The target is an SRPBCC family protein from Chloroflexota: MPVIEIKTEVQLAGVSGKTIADFLLHCTDRDYQNWWPGTHLAWHTKRQSPGDTGNVVFFDEYVGKKRLKFEAVVVRYTPGKEIVWQMKKFVRLPVWLVIRFEDRGEGTVLTHVLKAGFPGVGRLLDRLLSLFFTPQFEKDMDEHARTEFKKLAAILG

The starting design is an 80-residue minibinder: SSAARRALIRELLGLIVFLLRLMNGMETGDDDDGFSFDFDDADGSEDAREEKERILREMQSILREFTQMLKAVIAAAAAQ

A model of the two together, with the target as the first chain:
Amino acid sequence: MPVIEIKTEVQLAGVSGKTIADFLLHCTDRDYQNWWPGTHLAWHTKRQSPGDTGNVVFFDEYVGKKRLKFEAVVVRYTPGKEIVWQMKKFVRLPVWLVIRFEDRGEGTVLTHVLKAGFPGVGRLLDRLLSLFFTPQFEKDMDEHARTEFKKLAAILG
Amino acid sequence: SSAARRALIRELLGLIVFLLRLMNGMETGDDDDGFSFDFDDADGSEDAREEKERILREMQSILREFTQMLKAVIAAAAAQ
């Protein structure tokens, strides 16, 4: 069970999970910047793997006042249903971003979950996680996810 | 058991290496790769530098705890 879980759920009209997932998996810096100018700074695949599991992406954005610059590895992809990235900075981190889709009518319910935690004796490192995942960050991440996917649905819809 | 002890030793060694690599990256890495704590968002401000130093001190404290645990497990194995 992860120590940190920041969950956001958004109802999006006029767009399917497959459409959003395809956009995310093939997003370029220009696509990302056009999606949310000034907040989205960079997003591109550094290494492409067949079937998209194993893709390594670079991203750079603001969440609230925090600038997040990371690599992420697609560790699981179920077309139209789920993408899971594991964050990487110098080493693979026990931090995952999960986006799930449940299509309903001509839209989808998108679930965005940021998970973090160390297993076993690594739980001592959870003291470090609390330095990064503050209550203010949780609020900013929730607002960020709602805003960005509403914008994306408007673009893709 | 002997197998459980070996697994714990491997786990502790892995965590020590993980933490050392992370700390080394933070100390020697260029901020162009930064995980954005306040020090990546700041133009060299004292608050950002102090935050980074605090985080590194916490990492050093945890590293000491892992090292102490590893020494204890090894000592227990040697006593058997």
């Amino acid at each position: 069970m992860p120590v940190i879980e920041i969950k956001t759920e958004v109802q999006l009209a006029g767009v399917s999970g497959k459409t959003i997932a395809d956009f995310l998996l093939h997003c370029t810096d220009r696509d990302y910047q056009n999606w949310w100018p000034g907040t989205h700074l960079a997003w591109h695949t550094k290494r492409q793997s067949p079937g998209d599991t194993g893709n390594v992406v670079f991203f750079d954005e603001y969440v609230g006042k925090k600038r997040l610059k990371f690599e992420a590895v697609v560790v699981r992809y179920t077309p139209g249903k789920e993408i899971v990235w594991q964050m990487k900075k110098f080493v693979r981190l026990p931090v995952w971003l999960v986006i799930r889709f449940e299509d309903r009518g001509e839209g989808t319910v998108l679930t965005h979950v940021l998970k973090a935690g160390f297993p076993g004796v690594g739980r001592l490192l959870d003291r470090l996680l609390s330095l990064f995942f503050t209550p203010q960050f949780e609020k900013d991440m929730d607002e960020h996810a709602r805003t960005e996917f509403k914008k994306l649905a408007a673009i893709l819809g | 058991s002997s197998a459980a002890r070996r697994a714990l030793i491997r786990e502790l060694l892995g965590l020590i290496v993980f933490l050392l690599r992370l700390m080394n990256g933070m100390e020697t890495g260029d901020d162009d790769d930064g995980f954005s704590f306040d020090f990546d968002d700041a133009d060299g401000s004292e608050d950002a530098r102090e935050e980074k130093e605090r985080i590194l001190r916490e990492m050093q404290s945890i590293l000491r705890e892992f090292t102490q645990m590893l020494k204890a497990v090894i000592a227990a194995a040697a006593a058997q």

The binder's two helices lie against a hydrophobic stretch of the target that includes V121, L124, L125 and L128. The long loop between them reaches the target's F132 and the strand carrying K69, while the target's K66, R127 and K89 add positive charge around the site. All structures and outcomes here are computed, not measured. Each mutant is compared with the baseline, the best design up to that point.

## Mutant 1: M69L

The binder's M69, in helix 2, rests against the target's V121. When you put in M69L, predicted affinity holds. Leucine makes no lasting contact, which suggests that this one contributes little. The baseline keeps methionine.

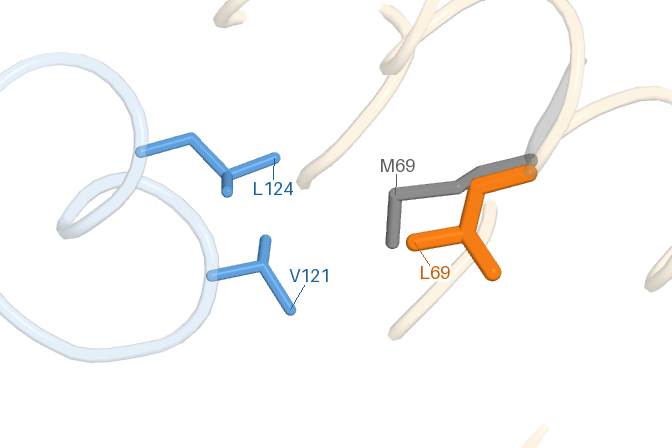
M69L near the target's V121 and L124, with the old side chain gray, the new one orange and target residues blue. These views use one predicted model apiece and draw its polar contacts as dashes; the text goes by what most predictions agree on, which may be fewer bonds.

## Mutant 2: F35L/I62F

In the binder's loop, F35 touches the target's F70, K89 and F132; in helix 2, I62 sits among L124, L125, R127 and L128. With F35L/I62F, predicted binding goes down. The complex cannot be modelled reliably. Phenylalanine may crowd the snug site at 62, but either change could be responsible, and both are dropped.

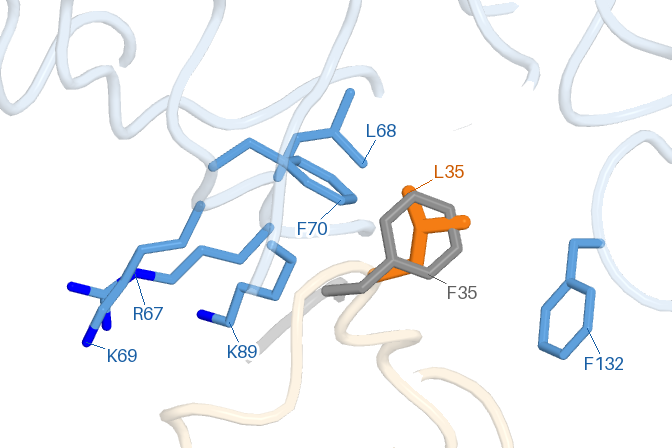
F35L with the target's R67 to F70, K89 and F132.

## Mutant 3: D32P

The binder's loop residue D32 has no persistent contact with the target. Built from the baseline, D32P is predicted to be the stronger binder. Proline makes no contact either, but the binder's E58 now leans on the target's R127, and S61 hydrogen-bonds to it. Proline restricts the backbone, so it may help by ordering the loop. D32P is carried forward.

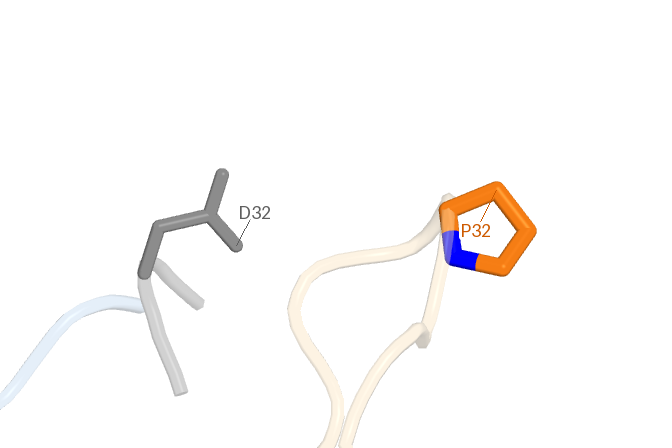
D32P, with the old binder overlaid on the new pose and no target residue near enough to draw.

## Mutant 4: D38E/D43Y/I55S

The binder's D38 pairs backbone to backbone with the target's R67, D43 is free, and I55 in helix 2 covers L131 and F132. What follows from D38E/D43Y/I55S is a large predicted impairment. No trustworthy pose emerges. A small polar serine facing two hydrophobic residues is a plausible culprit, though it is not tested alone. The baseline stands.

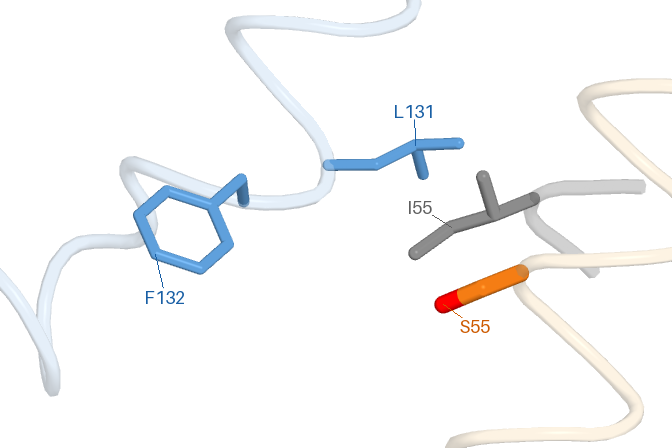
I55S beside the target's L131 and F132.

## Mutant 5: D33F

The binder's D33, in the loop, only grazes the target's K89 and F90. D33F comes out as affinity-enhancing in the prediction. The new ring finds no consistent partner in this model, although the binder's F18 regains a contact with V91. The contacts do not really explain the gain. D33F joins the baseline.

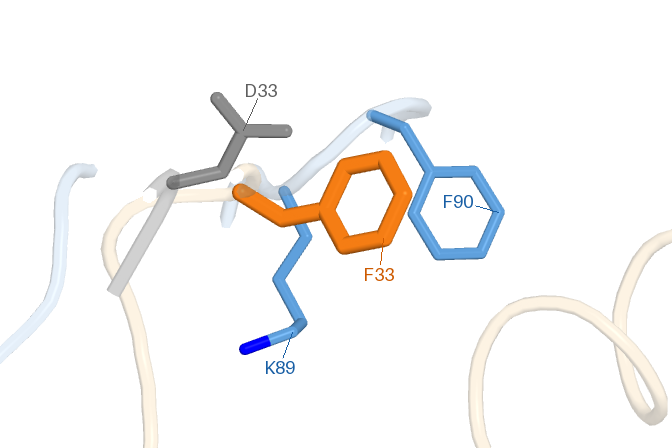
D33F near the target's K89 and F90.

## Mutant 6: L15F

In helix 1, the binder's L15 lies over the target's V121 and G122. When you put in L15F, predicted affinity falls sharply. The ring adds P119 and L125 to those contacts, but the binder's F18 loses F90 and E51 loses its salt bridge to K66. Accommodating the ring may shift the binder at a cost elsewhere. Leucine stays.

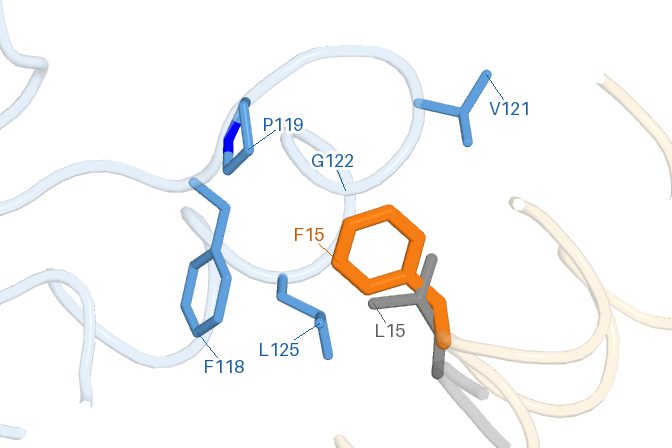
L15F among the target's F118, P119, V121, G122 and L125.

## Mutant 7: D31P/F33V

The binder's D31 brushes the target's K89, and F33 has no regular partner. With D31P/F33V, predicted binding goes down a long way. P31 still only brushes K89, while V33 settles against K69 and K89. The binder's contacts with F90, K66 and L131 suffer, as though the loop had rearranged. Losing the aromatic ring may matter, but the pair cannot be separated, and the mutant is discarded.

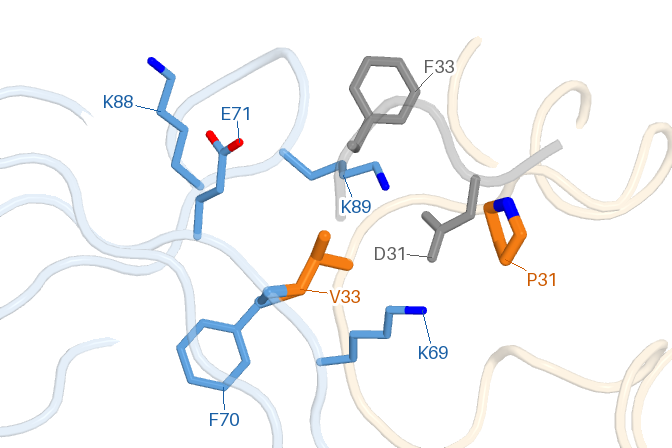
F33V and D31P near the target's K69, F70, E71, K88 and K89, with the old binder overlaid on the new pose.

## Mutant 8: F39D/E51M

The binder's loop residue F39 makes no sustained contact, and E51 in helix 2 forms a salt bridge with the target's K66. F39D/E51M is modelled as a stronger binder than the baseline. D39 stays off the target, while M51 trades the salt bridge for packing against L131. Covering that leucine may be worth more than an exposed ion pair, though F39D could also contribute. Both changes are kept.

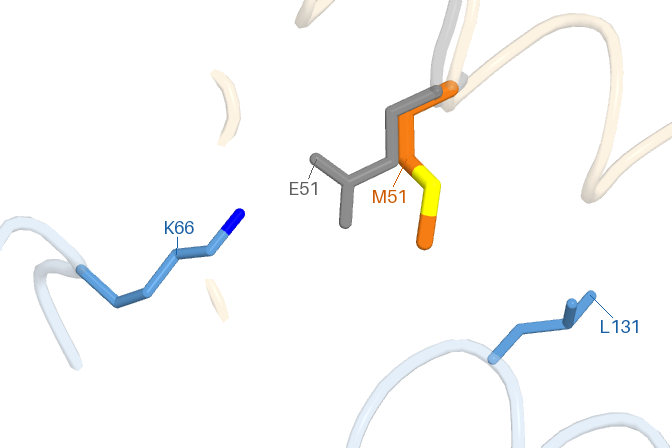
E51M with the target's K66 and L131.

## Mutant 9: G25E/D31P/I55V

The binder's G25, in helix 1, is out of contact. D31 hydrogen-bonds through its backbone to the target's K89, and I55 covers L131 and F132. The predicted result of G25E/D31P/I55V is enhanced binding. E25 forms a salt bridge with K89 and lies against F90, P31 preserves the hydrogen bond, and V55 keeps both hydrophobic partners. The binder's M51 now reaches F132 too.

Glutamate is an attractive explanation, since it supplies a complementary charge and favors a helix more than glycine does, but the credit belongs to the set. All three enter the baseline. D31P is evidently tolerable here, which casts more suspicion on the earlier F33V.

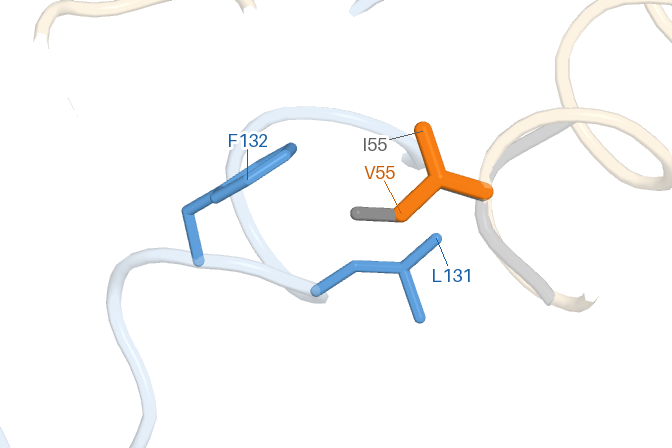
I55V against the target's L131 and F132.

## Mutant 10: P32D

In this baseline, the binder's P32 rests on the target's F132. The reversion P32D is predicted to be strongly affinity-lowering. Aspartate gains a salt bridge with K69, but the binder's F33 leaves F118, which it had come to touch, and moves to K89. P31 loses its hydrogen bond as well. Proline probably holds a loop shape worth more than the new ion pair, and it stays.

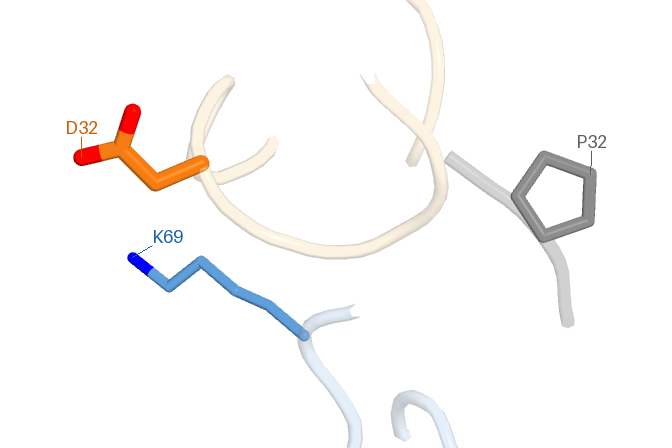
P32D near the target's K69, with the old binder overlaid on the new pose.

## Mutant 11: M69L

The binder's M69 still touches the target's V121. When you put M69L into this baseline, predicted affinity again holds. Leucine skims V121 and L124, while the binder's L12 picks up V121. The position looks peripheral, and methionine is retained.

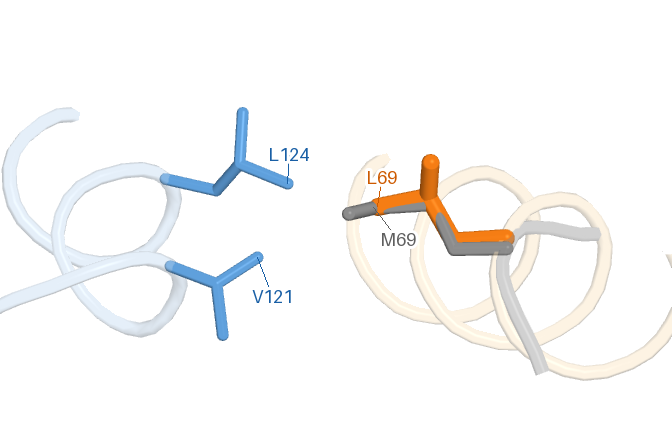
M69L beside the target's V121 and L124.

## Mutant 12: D30E

The binder's loop residue D30 forms a salt bridge with the target's K89. With D30E, predicted binding stays put. The longer side chain makes only glancing contact, and P31 loses its hydrogen bond, while the binder's S36 gains contact with R67. These particular links to K89 seem dispensable, perhaps because E25 also pairs with it. The change is not adopted.

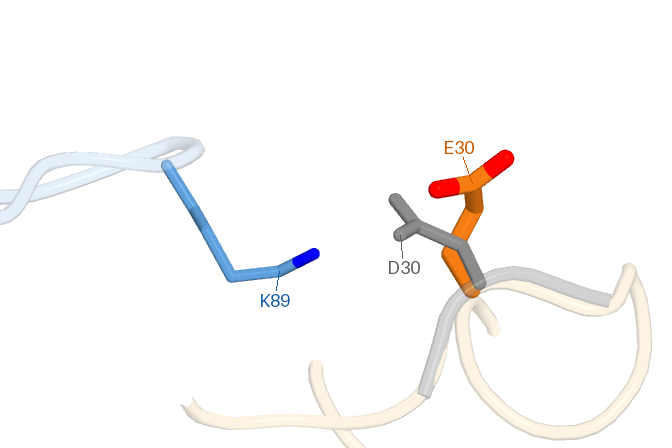
D30E near the target's K89.

## Mutant 13: L15Y/D30E/S61K

The binder's L15 covers the target's V121 and G122, D30 pairs with K89, and S61 in helix 2 hydrogen-bonds to R127. L15Y/D30E/S61K is predicted to be neither stronger nor weaker than the baseline. Y15 spreads across F118, V121, G122 and L125 and hydrogen-bonds to the backbone of P119, while E30 and K61 largely let go of their partners. Gains and losses may cancel, or each may be small. None is kept.

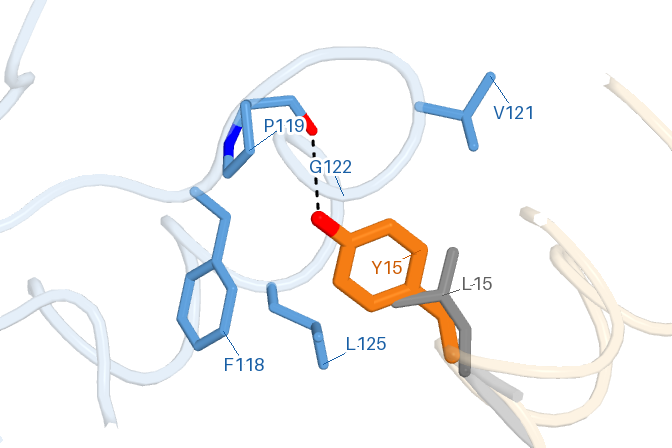
L15Y among the target's F118, P119, V121, G122 and L125.

## Mutant 14: L15Y

Here L15, over the target's V121 and G122, is changed alone. L15Y has no net effect on computed binding. Tyrosine makes the same broad contacts and the same bond to P119, so it is unlikely to have been masking large losses in the previous mutant. That bond might explain why tyrosine is tolerated where phenylalanine was not, although the baselines differ. Leucine remains.

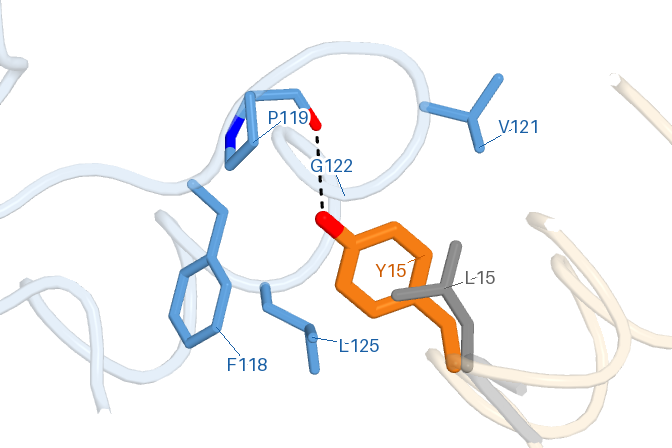
L15Y alone, with the target's F118, P119, V121, G122 and L125.

## Mutant 15: L8Y

Early in helix 1, the binder's L8 just reaches the target's V121. L8Y is affinity-preserving in the prediction. Tyrosine makes fuller contact with V121, but the binder's M69 loses its own, so one contact seems merely to replace another. The baseline is unchanged.

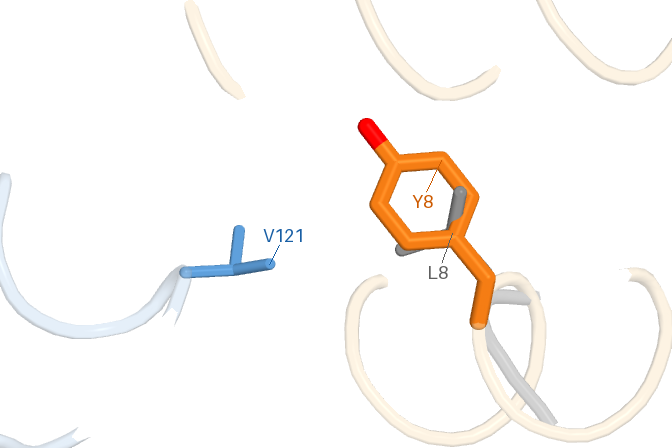
L8Y beside the target's V121.

## Mutant 16: L15Y/F35I/S61K

The binder's F35 now nestles among the target's L68, F132, F133 and F137, with L15 over V121 and G122 and S61 bonded to R127. When you put in L15Y/F35I/S61K, predicted affinity holds. Y15 and K61 behave as before, and I35 keeps the phenylalanine's partners and adds K66. This pocket apparently accepts a branched aliphatic residue too, at least in this combination. Nothing is carried forward.

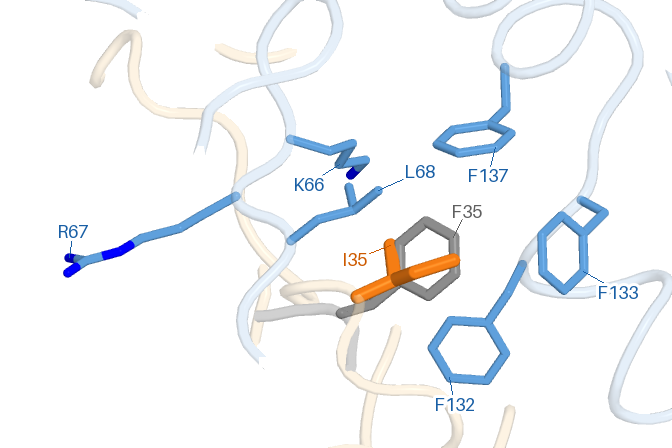
F35I among the target's K66, R67, L68, F132, F133 and F137.

## Mutant 17: L22E/E58A

In helix 1, the binder's L22 contacts the target's F90. In helix 2, E58 lies along R127, L128 and L131 and forms a salt bridge with R127. With L22E/E58A, predicted binding goes down. E22 swaps F90 for a salt bridge with K89, and A58 is too short to do more than graze the leucines. Both changes give up nonpolar contact, and either could account for the loss. Both are dropped.

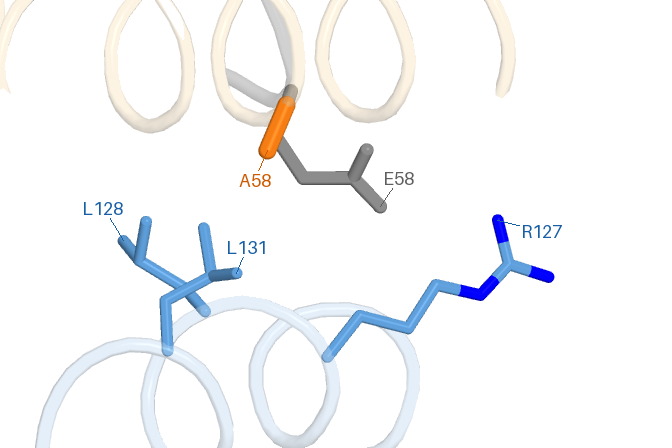
E58A facing the target's R127, L128 and L131.

## Mutant 18: E58Y

The binder's E58, with its packing and its salt bridge to the target's R127, is now changed alone. E58Y is predicted to be the weaker binder. Tyrosine still touches R127 and L131, but it loses L128 and cannot replace the charge, and the binder's S61 also loses its bond to R127. Glutamate likely suits this spot because its methylenes meet the leucines while its carboxylate meets the arginine. It stays.

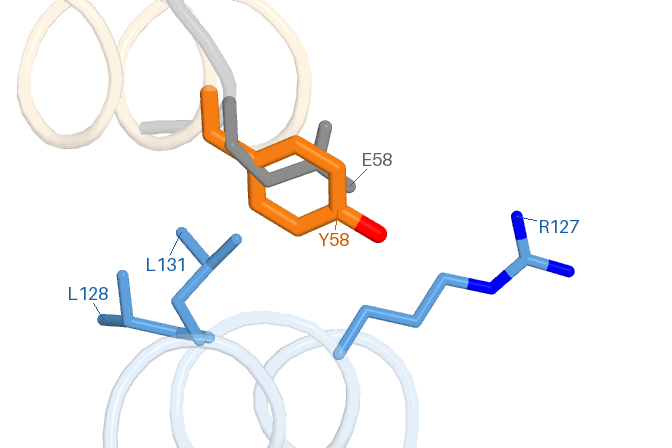
E58Y with the target's R127, L128 and L131.

## Mutant 19: V55K

The binder's V55 sits against the target's L131 and F132. What follows from V55K is a severe impairment of predicted binding. Lysine touches the same residues, but the binder's F37 loses F132, E25 loses F90, and P31 loses its bond to K89. A charge on this hydrophobic patch is probably costly, which would also fit the earlier result with polar serine. Valine is retained.

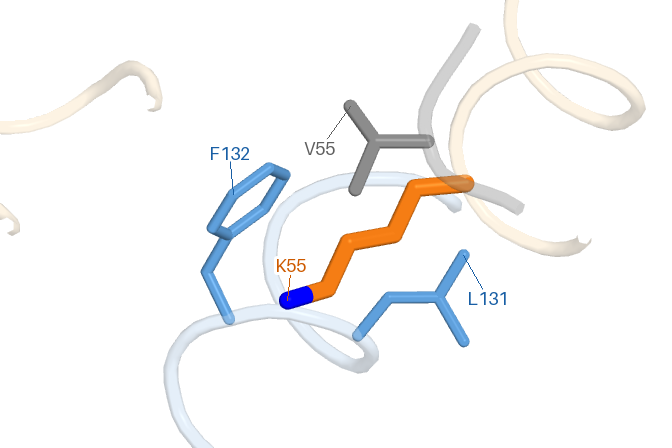
V55K against the target's L131 and F132.

## What the target wants

The best design is mutant 9, carrying G25E/D31P/D32P/D33F/F39D/E51M/I55V. It has a confidently modelled interface and is predicted to bind far better than the starting design.

Its sequence is: SSAARRALIRELLGLIVFLLRLMNEMETGDPPFGFSFDDDDADGSEDAREMKERVLREMQSILREFTQMLKAVIAAAAAQ

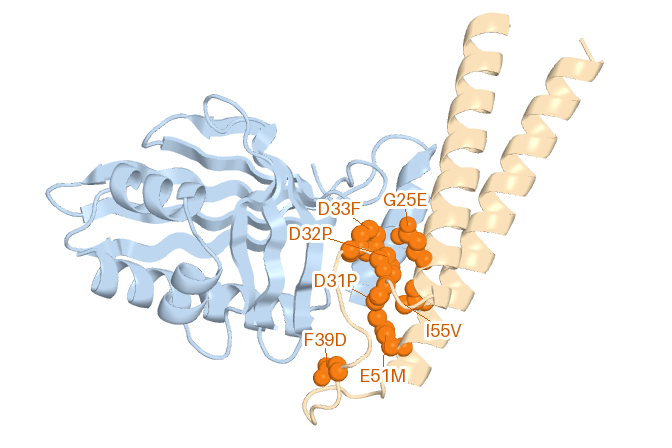
The final complex, with the target pale blue, the binder pale orange and side chains that differ from the start as orange spheres.

The predictions favor a continuous hydrophobic face. The binder's L15, F18, L19, I62 and F66 cover the target's surface around V121 and L125, extending to F90 and L128, although most of these are never varied alone. M51 and V55 cover L131 and F132, and position 55 appears to need a nonpolar side chain.

In the loop, the models favor proline at 32, an aromatic residue at 33 and a large hydrophobic one at 35. In the final complex, F33 lies against the target's F118, L128, L129 and F132, while the backbones of the binder's G34 and S36 pair with K69 and R67. Acidic residues suit the rim, with E58 facing the target's R127 and E25 facing K89. Binder positions 8, 30, 61 and 69 tolerate the changes tried.

The predictions argue against lysine at 55, aspartate at 32, phenylalanine at 15 and giving up the glutamate at 58. An added contact or salt bridge is no assurance of better predicted binding when it disturbs the packing around it.